The target is a DUF1934 domain-containing protein from Sporolactobacillaceae.

Target sequence: MNNVNRSYTDKQAADFQQPVMIHLISKVMRPDGPTEEMELYTDGVLYKKGAVFYLRYREEVKDIGPVDHTIKIQDGEGMILRKGPVAMRQPLKAGASTEGTYETPLGMMRTLTETDRCHVRWHEEQGCGHIDLGYHLYLQGQDVGWFHLNFQLKKAH

Starting nanobody sequence: DVQLVESGGGLVNPGGSLRLSCAASGRTFSIATNGWFRQAPGKEREFVVAISPSGSTRDAVSLEGRFTISRDNAKNTVYLQINSLRPEDTAVYYCASAYLVISKDTPTPRVRLYWGQGTLVTVSS

Backbone model:
Amino acid sequence: MNNVNRSYTDKQAADFQQPVMIHLISKVMRPDGPTEEMELYTDGVLYKKGAVFYLRYREEVKDIGPVDHTIKIQDGEGMILRKGPVAMRQPLKAGASTEGTYETPLGMMRTLTETDRCHVRWHEEQGCGHIDLGYHLYLQGQDVGWFHLNFQLKKAH
Amino acid sequence: DVQLVESGGGLVNPGGSLRLSCAASGRTFSIATNGWFRQAPGKEREFVVAISPSGSTRDAVSLEGRFTISRDNAKNTVYLQINSLRPEDTAVYYCASAYLVISKDTPTPRVRLYWGQGTLVTVSS
């Protein structure tokens, strides 16, 4: 075989599109209530473009219908986006507060997000990784609680 | 898990006034956006007015300020004051509320829209 020792030293930086299995574990700690934990198993696609990862998946929500999710994340910064009957845009920046929105037929509802965790890991050789989001959420000035979203990702084929 | 019940509809003469009420059970209005829609016979449901938790309001421009929303958080009740009633205001009036929901079937927080059953306002000559 023609063994040209060509080293493209940064193959981990290459863009890609990878079908994944998703196990989302979500924890919620309300200001005056117990911690609640929820899970979702679904399929989606993990994209890498430059330094940025995008996780896209569709969730069928009872009594609402399909909601398309996008998680954009890089370097301690991210964005949660949802498309559906109520559109949502929630920026995240580790160590900071950011303003987000829900768009409803009744008007725009504003959020404030105080983020303490916002990171992604992808291990190409093992075909697995995770996204870890931790934040405190306020909706229109009211304390909603603390949220921890942990997306466990595995290569789907 | 949220129920909205409207009241206060009825038959009124042109130029009259009505106050509609919307009582919520299951959740408080303190973190919700609340509002009113209406549906005239043979027409699509249309936006009337909304109020945020801060008390900021937004109304449909075509209604010329004749519709005023208010909220009493202690009573968990939203009101619609309708003044200078006209025959074209005849409609079923619906209370609506947008709440943040967290449930075990939906592992992320989301805003959900809830509707009442409606109350009929008839304006006759």

Every structure and binding outcome described here comes from computation rather than experiment.

## Round 1: P107S and L113V

In the binder's CDR3 loop, Pro107 rests on target Leu24, Met38 and Leu40, and Leu113 on target Pro105 and Leu106. The predicted effect of P107S with L113V on binding is favorable, and both are kept. Ser107 retains a backbone hydrogen bond to target Ser26 and adds bonds to Glu59, which may outweigh the looser packing of Val113, though neither mutation is tested alone.

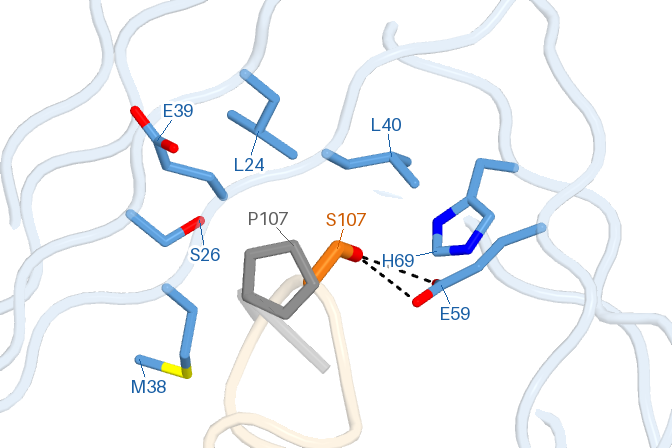
P107S near target Ser26, Leu40 and Glu59, with the old side chain gray, the new one orange and target residues blue. Each close-up shows one of several predicted models, with close polar atoms joined by dashes; the text goes by what most predictions agree on, which may be fewer bonds.

## Round 2: L100N, T106P, R110Y and V111T

In CDR3, Leu100 contacts target Leu139 and Val144, and Val111 target Val86, Tyr102 and Met109, while Thr106 and Arg110 only graze the target. According to the prediction, these mutations make the binder much worse at holding the target. No reliable pose emerges, possibly because two hydrophobic contact residues turn polar.

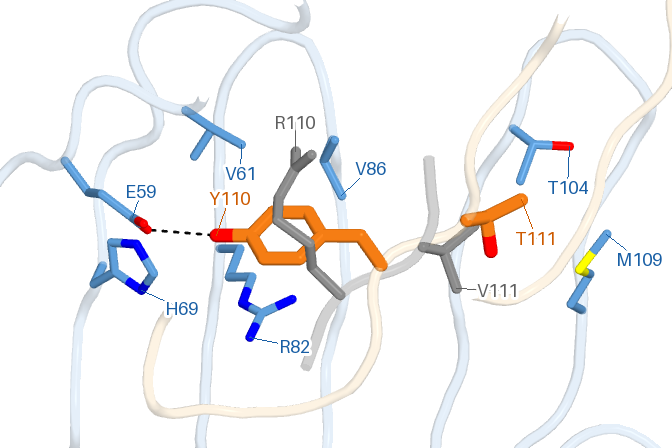
R110Y and V111T near target Val61, Arg82 and Val86.

## Round 3: T106S

Binder Thr106 lightly brushes target Met38, Glu59 and Val61. In the T106S variant, predicted recognition is far poorer than in the best design so far. Ser106 hydrogen-bonds to target Glu59, but binder Thr33 loses its bond to target Gln140 and binder Ile102 changes partners, so the cost may arise elsewhere.

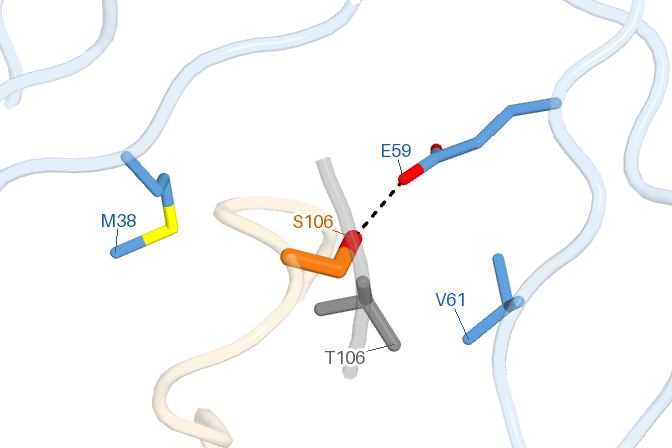
T106S with target Met38, Glu59 and Val61.

## Round 4: R110H

Binder Arg110, which initially formed a salt bridge with target Glu59, now only skims the surface. The binder bearing R110H is predicted to outperform the best design so far, and replaces it. His110 packs against target Val61, Ile64, Val67 and Arg82. A compact, largely neutral ring probably suits this hydrophobic patch better than a positive charge beside the target's arginine.

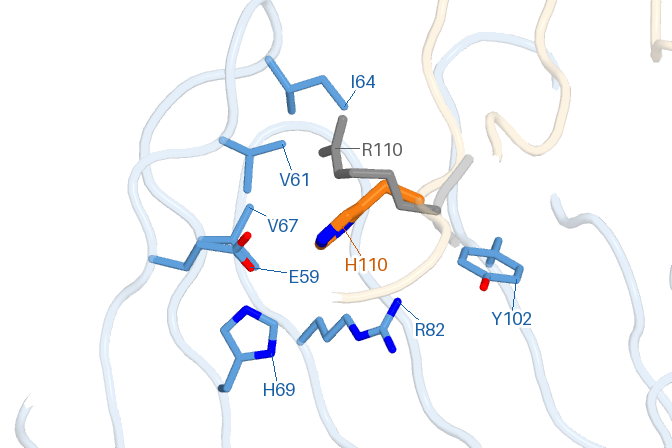
R110H among target Val61, Ile64, Val67 and Arg82.

## Round 5: R58Y, A98W, K104M and S107Q

Arg58 in CDR2 hydrogen-bonds to the backbone of target Leu106, and binder Ser107 to target Ser26 and Glu59. Binder Ala98 and Lys104 make marginal contact. The computed outcome for target engagement is a large loss. The pose shifts, Tyr58 has no stable partner, and Trp98 presses on target Leu106 and Met109, where its bulk may displace the binder.

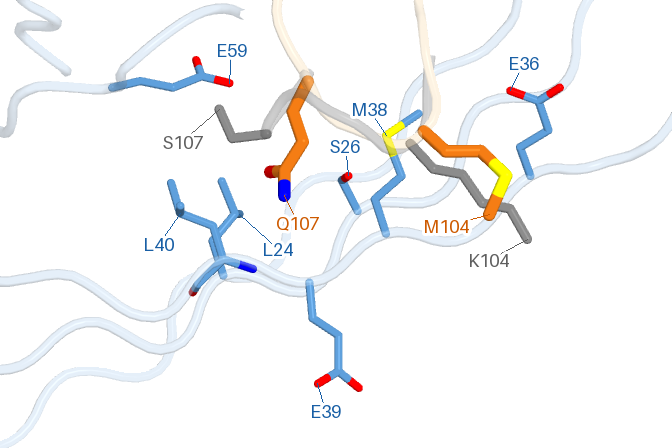
S107Q and K104M near target Leu24, Ser26 and Met38.

## Round 6: T106S

With His110 in place, binder Thr106 lies against target Val61. The predicted effect of T106S is now negligible. Ser106 keeps that contact, although binder Asp105 loses its salt bridge to target Lys62. The contrast with round 3 suggests that this position depends on its neighbors.

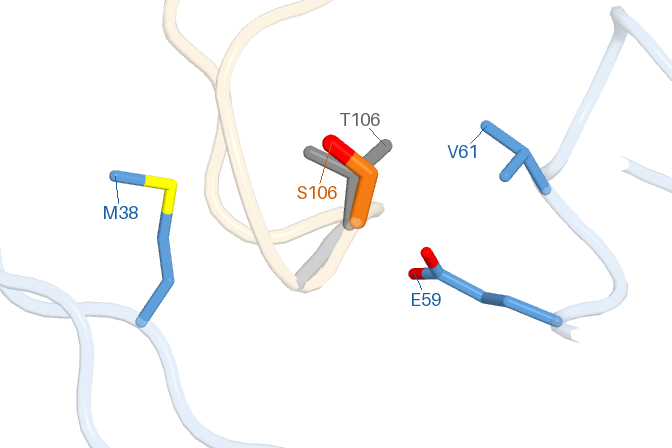
T106S beside target Met38, Glu59 and Val61.

## Round 7: R58Y and T106S

Binder Arg58 bonds to the backbone of target Leu106, while Thr106 touches target Val61. The pair is predicted to weaken the binder's hold. Since T106S alone is neutral here, suspicion falls on R58Y, yet Tyr58 keeps the hydrogen bond and adds packing, so its contacts do not explain the decline.

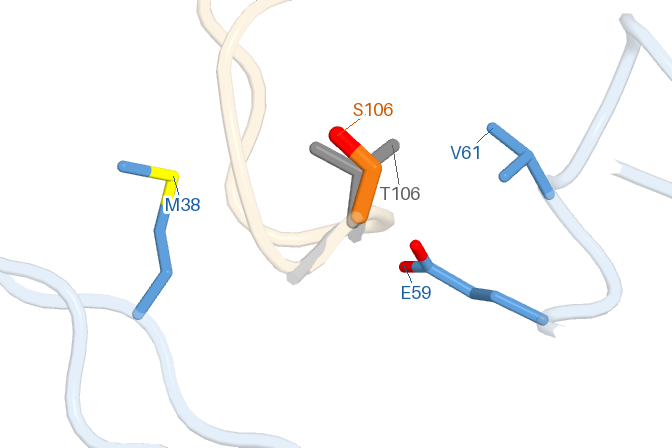
T106S and target Met38, Glu59 and Val61.

## Round 8: S107Y and V111D

Binder Ser107 sits among target Ser26, Leu40 and Glu59, and Val111 against target Val86 and Tyr102. Modelled recognition in this variant is far poorer than in the best design so far. The binder cannot be placed with confidence. A charge on a hydrophobic patch and crowding by tyrosine are both plausible causes.

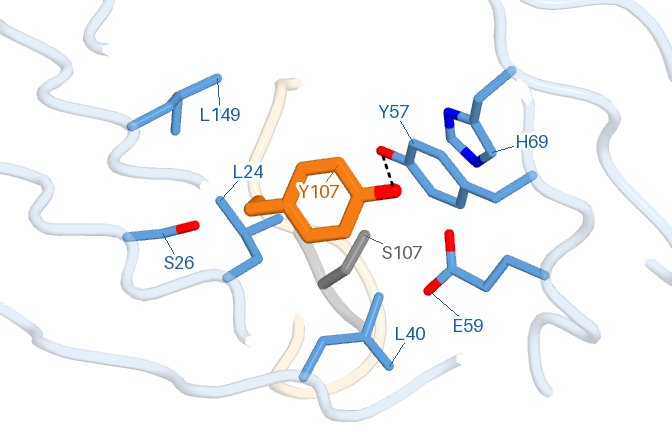
S107Y near target Leu24, Ser26, Leu40 and Glu59.

## Round 9: I102T and H110G

In CDR3, Ile102 leans on target Arg30 and Glu36, and His110 covers the patch around target Val61. The binder bearing both mutations is predicted to fall far below the best design so far. Thr102 hydrogen-bonds to target Arg30, but glycine gives up the ring's packing and may loosen the loop.

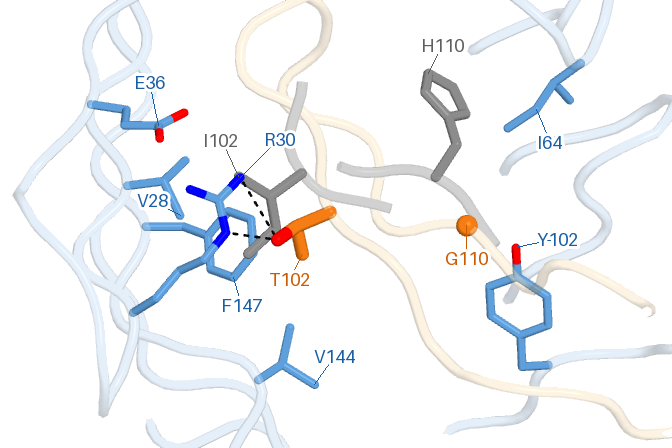
H110G and I102T with target Arg30, Ile64 and Tyr102.

## Round 10: P53E and S107G

Pro53 in CDR2 touches target Gln140, and binder Ser107 bonds to target Ser26 and Glu59. Computed engagement is essentially unchanged, and the pair is not kept. Gly107 forfeits those bonds, but new ones from binder Glu53 to target Gln142 and from binder Ser103 to target Glu59 may compensate.

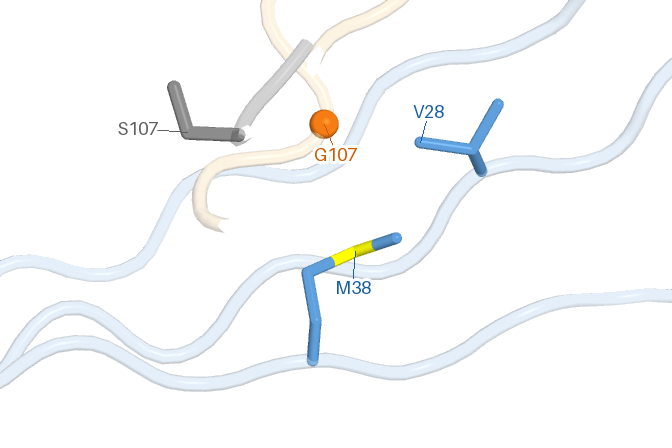
S107G near target Val28 and Met38, with the old binder laid onto the new pose.

## Round 11: G35K and T106N

Gly35 in CDR1 scarcely reaches target Leu106, while binder Thr106 contacts target Val61. The predicted effect on binding is strongly unfavorable. Both new side chains bond to the target backbone, but binder Thr33 and Arg58 lose their hydrogen bonds, perhaps because lysine crowds the space around target Leu106.

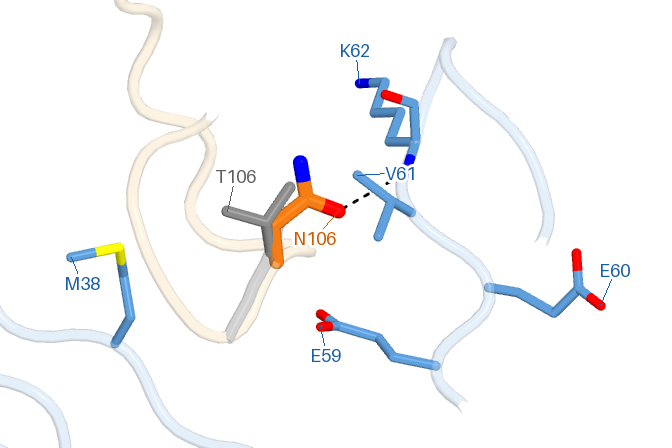
T106N beside target Val61 and Lys62.

## Round 12: A98G and L100D

Binder Ala98 lies loosely by target Leu106, and Leu100 packs against target Leu139 and Val144. According to the prediction, the pair leaves the binder much less able to hold the target. Asp100 gains a salt bridge to target Arg30 but loses Leu139, suggesting that charge pairing poorly replaces hydrophobic packing here. Added flexibility from Gly98 may also contribute.

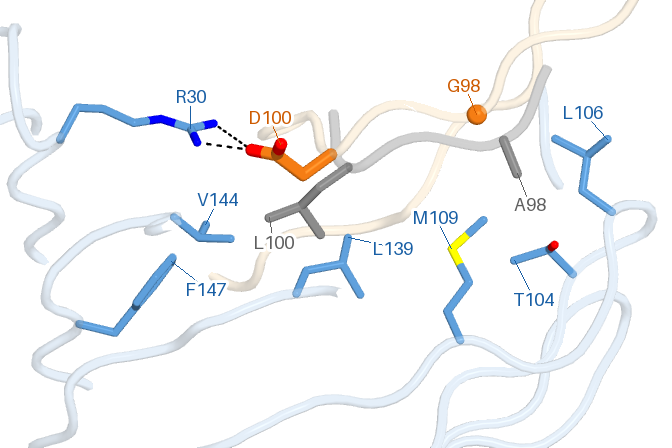
L100D and A98G with target Arg30, Leu106, Leu139 and Val144.

## Round 13: T28P, A96L, T106S and S107P

Thr28 in CDR1 has no lasting contact, while binder Ala96 touches target Leu106, Thr106 target Val61, and Ser107 target Ser26, Leu40 and Glu59. Predicted recognition improves over the best design so far, and all four mutations are carried forward. Leu96 meets target Leu106, now joined by binder Phe47 and Ala50. The restored Pro107 covers target Leu24 and Leu40, and Ser106 takes over bonding to target Glu59. Fuller hydrophobic packing is a likely reason, though no single mutation can be credited.

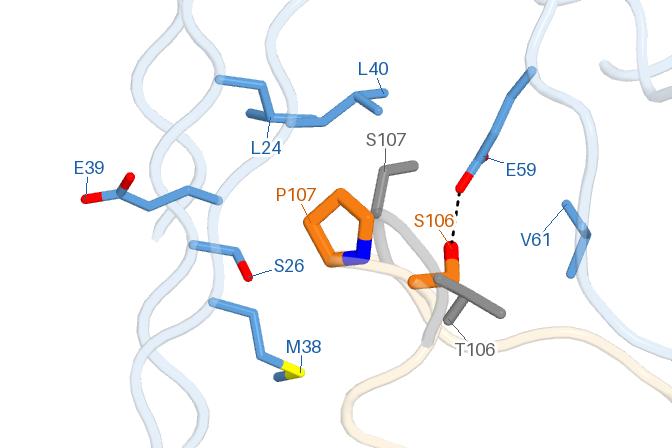
S107P and T106S near target Leu24, Ser26, Leu40 and Glu59.

## Round 14: S106Y

Binder Ser106 hydrogen-bonds to target Glu59. The binder bearing S106Y is expected to perform like the best design so far, and serine stays. Tyr106 exchanges the bond for packing against target Val61, apparently an even trade.

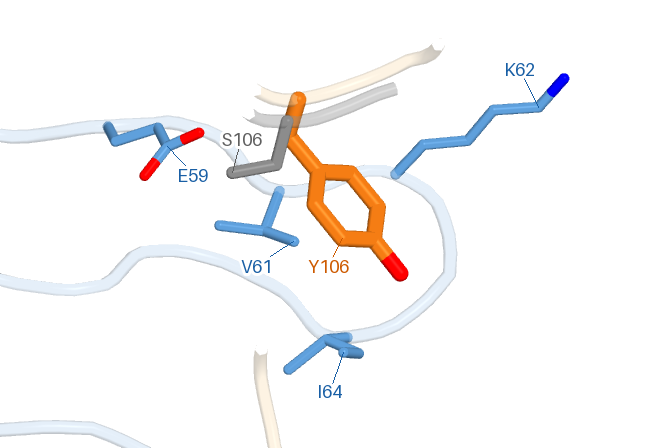
S106Y with target Glu59, Val61 and Lys62.

## Round 15: N34S, S97Y, I102T and K104P

Binder Ile102 contacts target Val28, Arg30 and Phe147, whereas binder Asn34, Ser97 and Lys104 hardly touch the target. The computed outcome for engagement is a loss. Thr102 again bonds to target Arg30 but leaves both hydrophobic partners, a plausible cause given that the other positions remain peripheral.

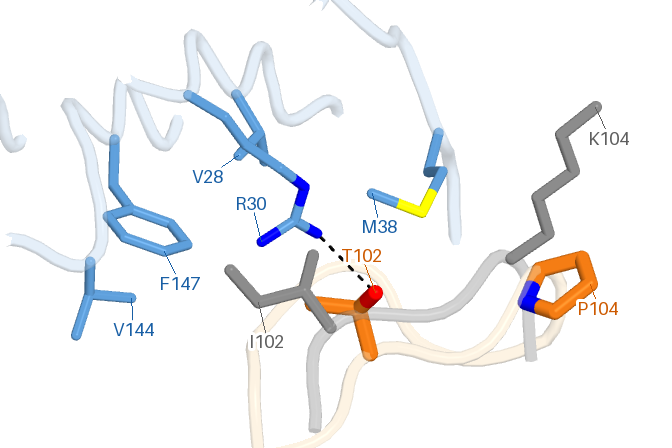
I102T and K104P near target Val28, Arg30, Met38 and Phe147.

## Round 16: T33L

Thr33 in CDR1 touches target Leu106 and hydrogen-bonds to target Gln140. The predicted effect of T33L is neutral, and threonine is retained. Leu33 extends its packing to target Gly107 and Met109, which may offset the missing bond.

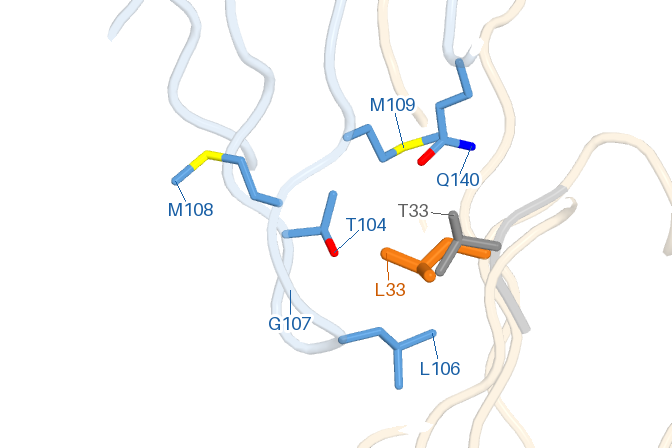
T33L among target Leu106, Gly107, Met109 and Gln140.

## Round 17: L96I, S97M, D105K and H110F

Binder Leu96 and, faintly, Ser97 meet target Leu106. Asp105 touches target Lys62, and His110 the target's Val61 patch. These mutations are predicted to weaken the binder's hold greatly. Phe110 loses target Val67 and Arg82, and Lys105 leaves target Lys62, possibly through charge repulsion, but their contributions cannot be separated.

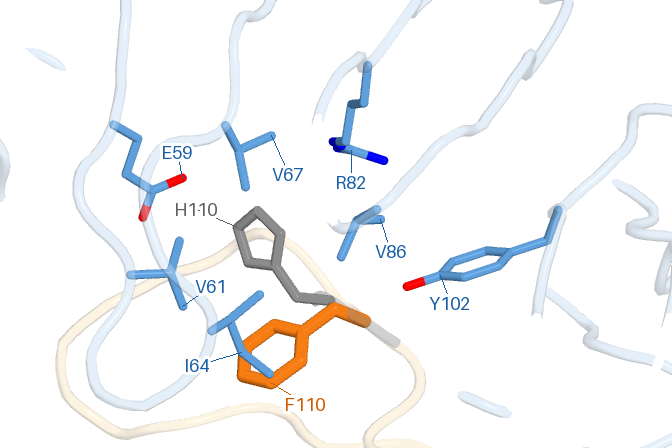
H110F near target Val61, Ile64, Arg82 and Val86.

## Round 18: A50V and L96F

Ala50 in CDR2 and Leu96 in CDR3 both abut target Leu106. Modelled recognition in this variant is far poorer than in the best design so far. The binder shifts, bringing Val50 to target Gln142 and Phe96 to target Met109. Together, the larger side chains probably overfill the space that receives Leu106.

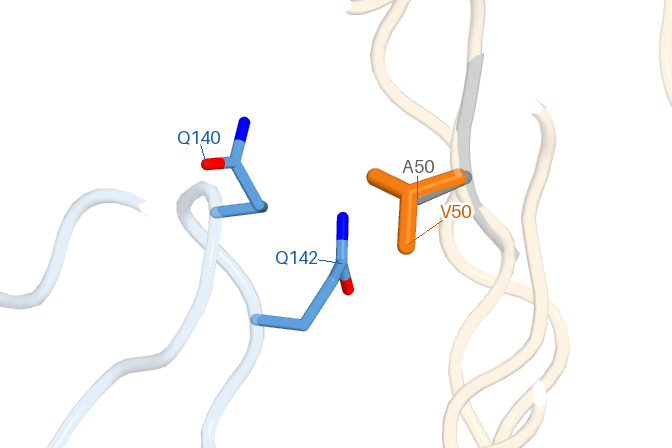
A50V near target Gln140 and Gln142, with the old binder laid onto the new pose.

## What the predictions favor

The best design overall comes from round 13. It carries T28P, A96L, T106S, R110H and L113V, and is predicted to bind far better than the starting nanobody, with a confidently modelled interface.

Final sequence: DVQLVESGGGLVNPGGSLRLSCAASGRPFSIATNGWFRQAPGKEREFVVAISPSGSTRDAVSLEGRFTISRDNAKNTVYLQINSLRPEDTAVYYCLSAYLVISKDSPTPHVRVYWGQGTLVTVSS

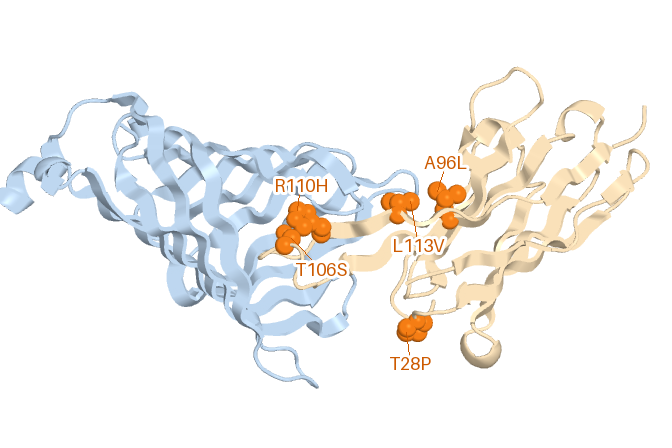
The final complex, with the target pale blue, the binder pale orange and side chains that differ from the start as orange spheres.

The predictions favor a CDR3 that lays nonpolar side chains across the target's strands, through binder Leu100, Ile102, Pro107, Pro109 and Val111, with histidine at 110 on the patch beside target Arg82. Polar links complete this surface, from binder Ser106 to target Glu59, Thr108 to target Arg82 and Arg112 to target Asp63. Target Leu106, in a loop, is best enclosed by binder Phe37, Phe47, a small Ala50 and an aliphatic Leu96, with binder Arg58 bonding to its backbone and Thr33 to target Gln140.

Binder positions 33, 53, 106 and 107 tolerate some substitutions, depending on context. Although the evidence comes from combined mutations, the predictions argue against polar or charged residues at 100, 102 and 111, glycine or phenylalanine at 110, and excess bulk around target Leu106. A new hydrogen bond or salt bridge does not reliably repay lost hydrophobic packing.